Mutations in a minibinder against a peptidylprolyl isomerase

The target was a peptidylprolyl isomerase from leotiomyceta, or possibly one domain of it.

Target sequence: MKATFFVAAAVLGLASAGELKIDVTRKVKCERKTKAGDSVAMHYRGTLQDTGKQFDASYDRGQPFRFNLGSGQVIKGWDQGLLDMCIGEKRTLTIPPEFGYGERGIGPIPGGATLVFETELLSIDGVETPEKIEEVEDEAKEAEDVPAEETKEEEEGKSEL

Starting binder sequence: NKEEEFKKKFKKVMKKDVEEYKSKGLSAEKLFRDNYILAIEPLMDEFGIDPEKALEYAKSLFQ

All structures and binding outcomes below were predicted by computation, and none was measured.

1. E20D/E41L was evaluated against the starting binder, and the predicted effect on binding was favorable. In helix 3, L41 gave up the glutamate's salt bridge to target R104 but kept contact with target I106, a natural partner for leucine. In helix 1, D20 grazed target Q63, where E20 had made no stable contact. Binder Y36 lost its packing against I106. Neither mutation could be credited alone, and both entered the parent sequence.

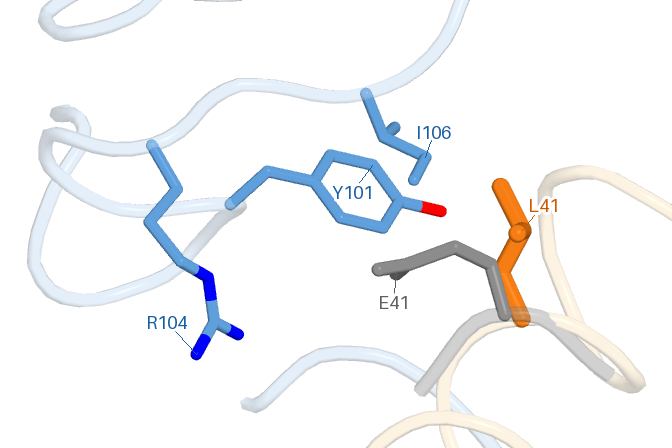
E41L beside target Y101, R104 and I106, with the old side chain in gray, the new one in orange and target residues in blue. These views use one predicted model apiece and draw its polar contacts as dashes; some don't hold up in repeat predictions, and the text doesn't count them.

2. Introducing I37P into the parent sequence greatly loosened its predicted grip on the target. In the binder loop after helix 2, I37 had rested against target F55, D56, Y101 and P108 and made a backbone hydrogen bond to Y101. The mutant had no reliable binding mode, perhaps because proline restricts the backbone and cannot reach as far as isoleucine. I37 was kept.

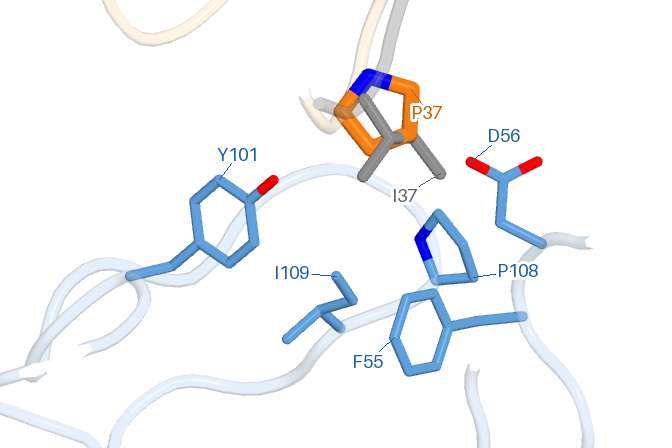
I37P with target F55, D56, Y101 and P108.

3. The D17N/D45H mutant far outperformed the parent sequence in predicted binding. In helix 1, D17 had only brushed target R66, whereas N17 lay against F65 and R66 and hydrogen-bonded to the R66 backbone. An amide, unlike a carboxylate, can donate such a bond. In helix 3, H45 exchanged the aspartate's salt bridge to target R104 for contact with I106. Binder K16 and D20 also engaged R66, D20 through a salt bridge, while binder I37 lost its packing and hydrogen bond with target Y101. Both mutations were carried forward, their separate contributions unresolved.

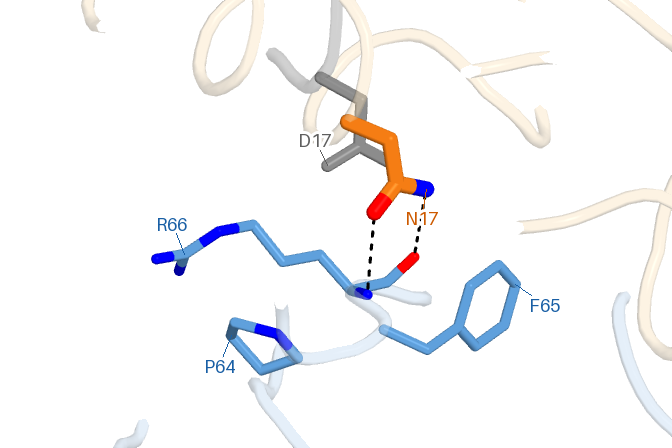
D17N with target P64, F65 and R66.

4. Taken on its own, L38I appeared to favor binding strongly in the prediction. This loop residue of the binder sat among the target's aromatic Y44, F65 and W78, and isoleucine kept those contacts while also reaching F117. Branching nearer the backbone may have fitted the pocket better, although leucine had touched F117 in the starting design, so that contact was an incomplete explanation. I38 joined the parent sequence.

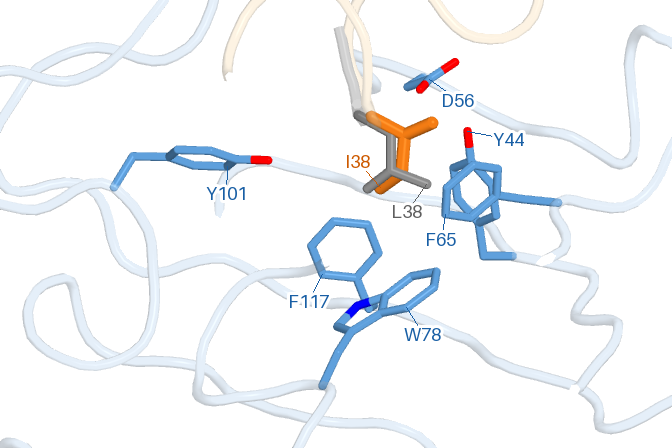
L38I among target Y44, F65, W78 and F117.

5. Predicted binding after N17R deteriorated sharply. N17 had fitted against target F65 and R66 and bonded to the R66 backbone, but the mutant could not be placed with confidence. Arginine was probably too long for this close approach, and its charge may have been unwelcome beside R66. N17 was retained.

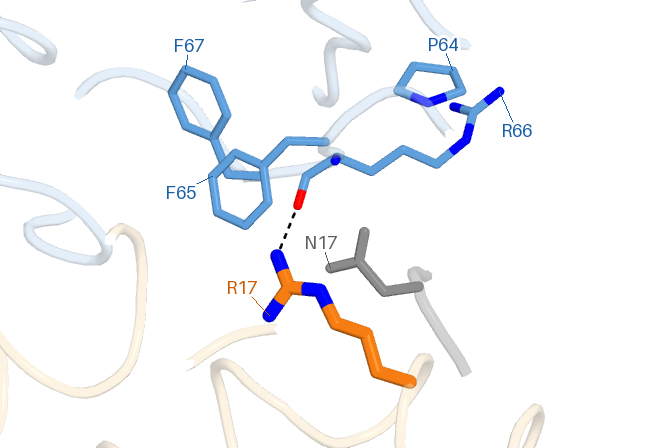
N17R with target F65, R66 and F67.

6. In the D20E mutant, predicted recognition of the target was poorer than in the parent sequence. Either acid at this helix 1 position lay against target R66 and formed a salt bridge with it, and binder K24 even ceased to crowd the like charge of R66. The contacts therefore did not explain the decline, though glutamate's extra flexibility may have carried a cost. D20 stayed.

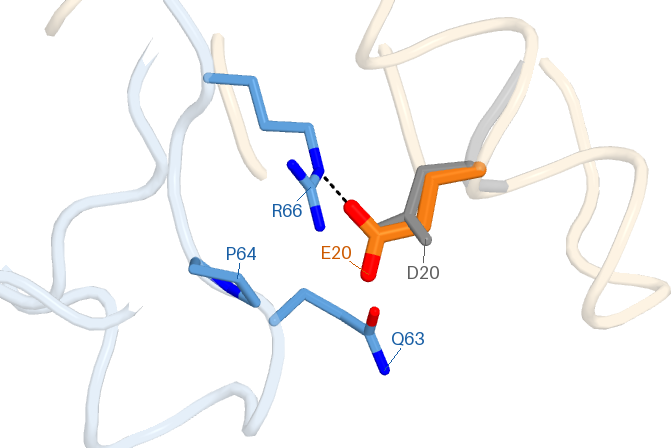
D20E with target Q63, P64 and R66.

7. K12M was assessed for its effect on binding, and the prediction was neutral. Lysine and methionine alike only skimmed target Q73 from helix 1, suggesting that the charge mattered little at this edge of the interface. The parent sequence was unchanged.

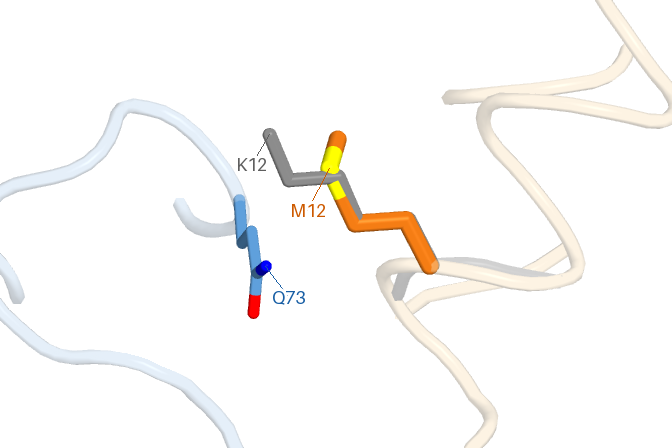
K12M near target Q73.

8. Grafting N17Y/D34F onto the parent sequence severely weakened its modelled hold on the target. The mutations removed the N17 bond to the backbone of target R66 and, in helix 2, the D34 carboxylate that paired with target R61. D34 had also packed against R61 and made a backbone hydrogen bond with it. No dependable complex emerged. Either aromatic ring could have been responsible, and neither was adopted.

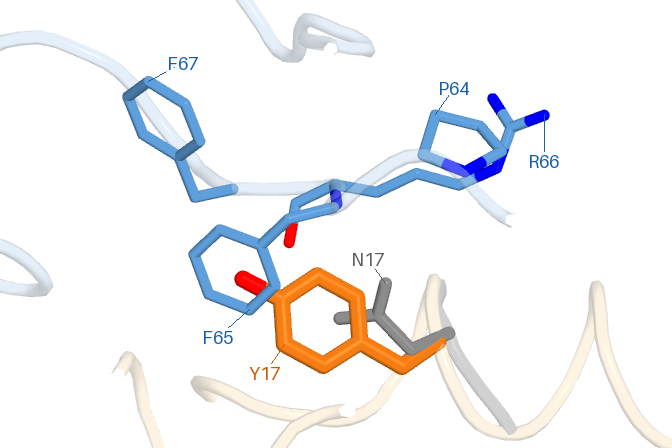
N17Y, overlaid on the parent's pose, with target F65, R66 and F67.

9. The N17E mutant fell far short of the parent sequence in predicted binding. An acid might seem suited to target R66, but glutamate is longer than asparagine and cannot donate a hydrogen bond to the backbone. The model settled on no convincing arrangement. With both charges now disfavored, side-chain length seemed the likelier constraint, and N17 remained.

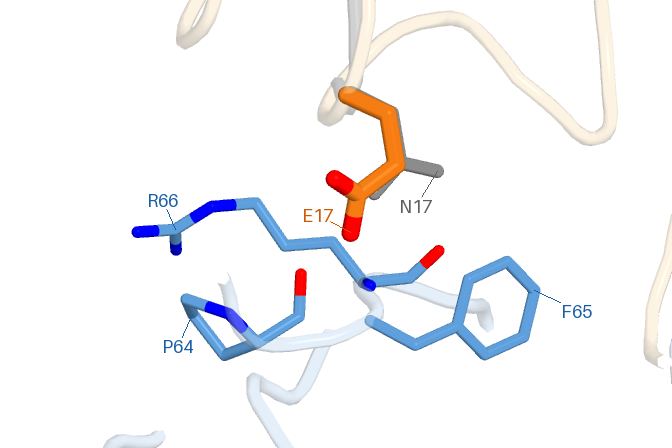
N17E, overlaid on the parent's pose, with target P64, F65 and R66.

10. By itself, H45Q appeared to be binding-neutral in the model. Glutamine preserved the histidine's contact from helix 3 to target I106 and added one with R104, to no evident benefit. The imidazole ring thus seemed dispensable, but the parent sequence kept H45.

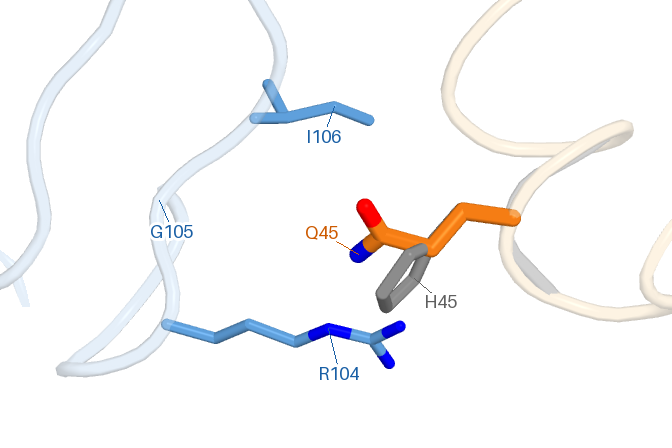
H45Q with target R104, G105 and I106.

11. Computed binding declined after L41I. Both isomers met target I106, and the proximity of binder K24 to target R66 disappeared, so the contacts offered no clear cause. Isoleucine's β-branch, generally less comfortable in a helix, may have suited helix 3 less well. L41 was retained.

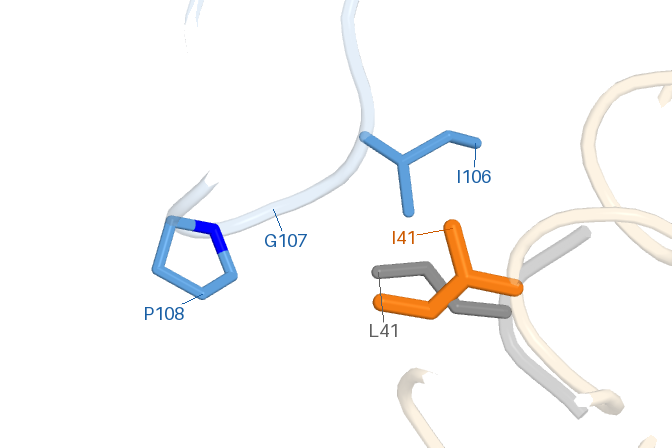
L41I with target I106, G107 and P108.

12. In the K24Y/I38W mutant, predicted recognition was much poorer than in the parent sequence. K24, in helix 1, had hydrogen-bonded to target Q63 while lying near the like-charged R66, and I38 had occupied the pocket of target Y44, F65, W78 and F117. The mutant lacked a trustworthy pose. Tryptophan plausibly overfilled the pocket, but its effect could not be separated from that of tyrosine. Both were discarded.

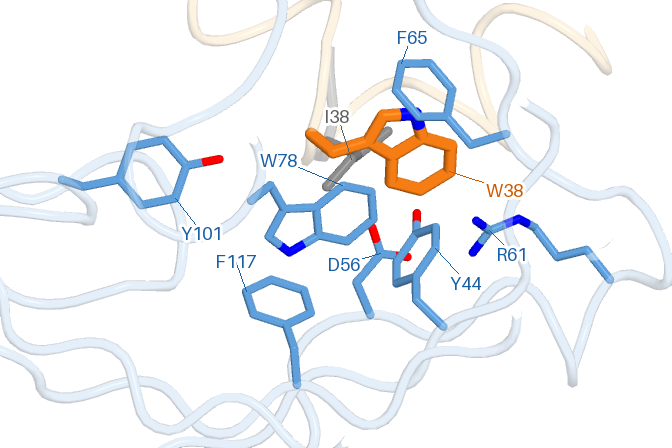
I38W, overlaid on the parent's pose, among target Y44, F65, W78 and F117.

13. V13A was evaluated next, and its predicted effect was unfavorable. From helix 1, alanine still touched target Q73, as valine had. The smaller side chain presumably buried less surface there or gave less support to the binder's own fold. V13 was kept.

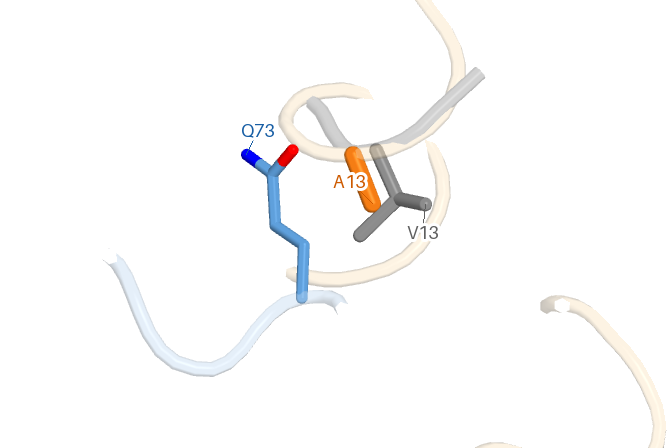
V13A beside target Q73.

14. Adding N17F/D20E to the parent sequence markedly loosened its predicted grip. N17 and D20 had held target R66 by its backbone and its charge, respectively, and the double mutant had no well-defined binding mode. D20E alone had been a milder setback that preserved the salt bridge, which implicated the bulky phenylalanine or the combination. Neither was carried forward.

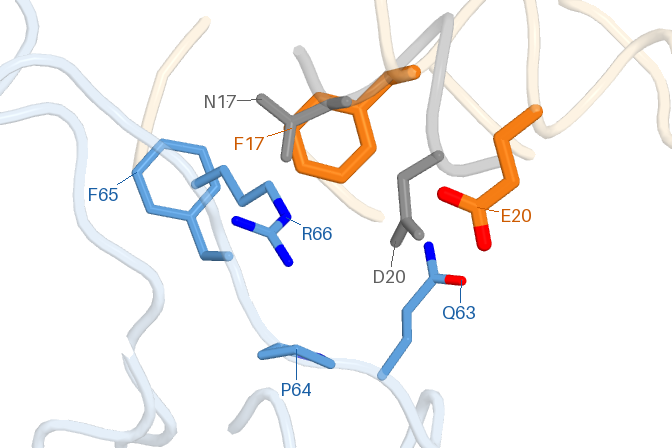
N17F/D20E with target Q63, P64, F65 and R66.

15. The Y21S mutant greatly underperformed the parent sequence in modelled binding. The tyrosine in helix 1 had leaned on target Q63, which serine scarcely reached. Binder D20 also stopped packing against target R66, and binder K24 was no longer close to it. The large ring may therefore have helped to seat this whole stretch of helix. Y21 stayed.

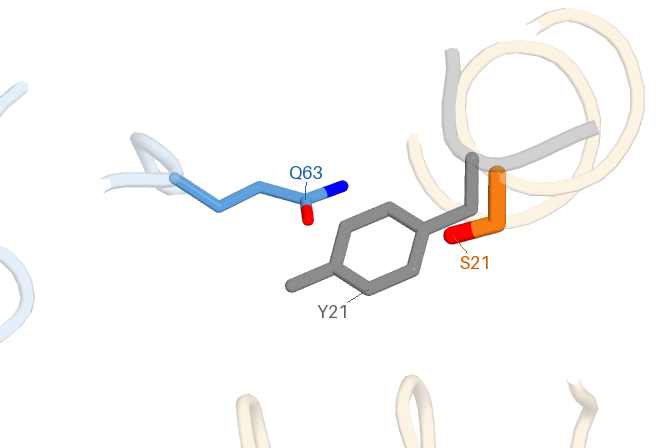
Y21S beside target Q63.

16. On its own, K12R appeared to make no difference to predicted binding. Arginine, like lysine and methionine, made only glancing contact with target Q73, consistent with a tolerant, peripheral position. K12 was left in place.

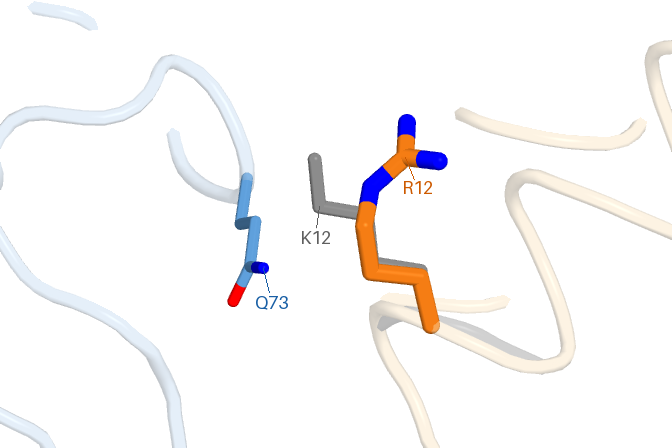
K12R near target Q73.

17. Predicted binding after K30E/P42Q deteriorated greatly. K30, in helix 2, had lightly touched target R61 and Q63, while P42, in helix 3, had packed against target I106. The mutant's placement was uncertain. Glutamine may have disturbed a compact nonpolar contact and the local backbone shape, but the charge reversal could also have contributed. Neither mutation was kept.

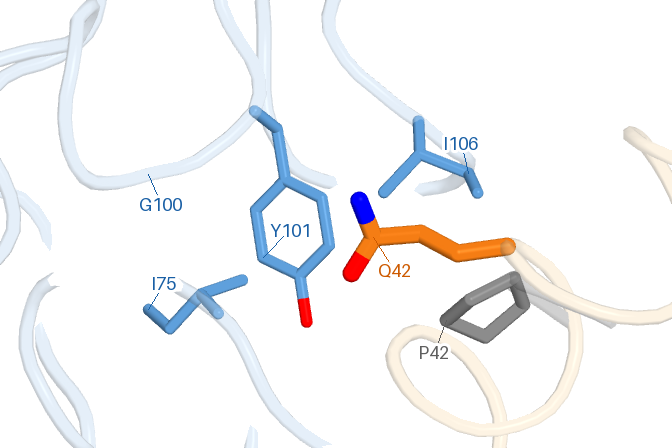
P42Q, overlaid on the parent's pose, with target I75, Y101 and I106.

The best design overall was mutant 4, which carried D17N/E20D/L38I/E41L/D45H. It had a confidently modelled interface and was predicted to bind far better than the starting binder.

Final binder sequence: NKEEEFKKKFKKVMKKNVEDYKSKGLSAEKLFRDNYIIAILPLMHEFGIDPEKALEYAKSLFQ

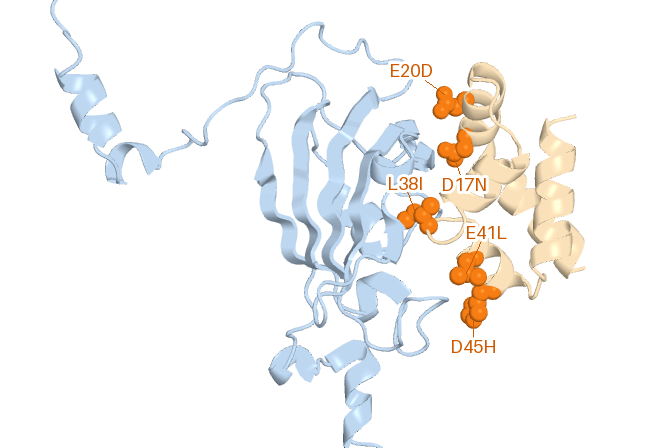
The final complex, with the target in pale blue, the binder in pale orange and side chains that differ from the start as orange spheres.

The predictions favored a binder loop with aliphatic side chains of the right shape. Isoleucine was preferred to leucine at position 38, in the target's aromatic pocket of Y44, F65, W78 and F117. Alongside it, I37 covered target F55, D56 and P108, and binder N35 and A39 met target F65. Proline at 37 was strongly disfavored, as was tryptophan at 38 in the one pairing tried.

Around target R66, the predictions favored short polar side chains: asparagine at binder position 17 for the backbone and aspartate at 20 for the charge. Every mutant with a larger residue at 17 fared much worse. Binder V13 and Y21 were better left full-sized against target Q73 and Q63. The final model also paired binder D34 with target R61 and binder K16 with target D125, though neither was tested alone.

On helix 3, the favored designs gathered L41, P42 and H45 around target I106 and did without salt bridges to R104. Leucine was preferred to isoleucine at 41, whereas position 45 accepted glutamine and position 12 in helix 1 accepted methionine or arginine. Overall, the predictions favored a snug hydrophobic loop flanked by compact polar contacts, and counseled against lengthening the side chains that met target R66.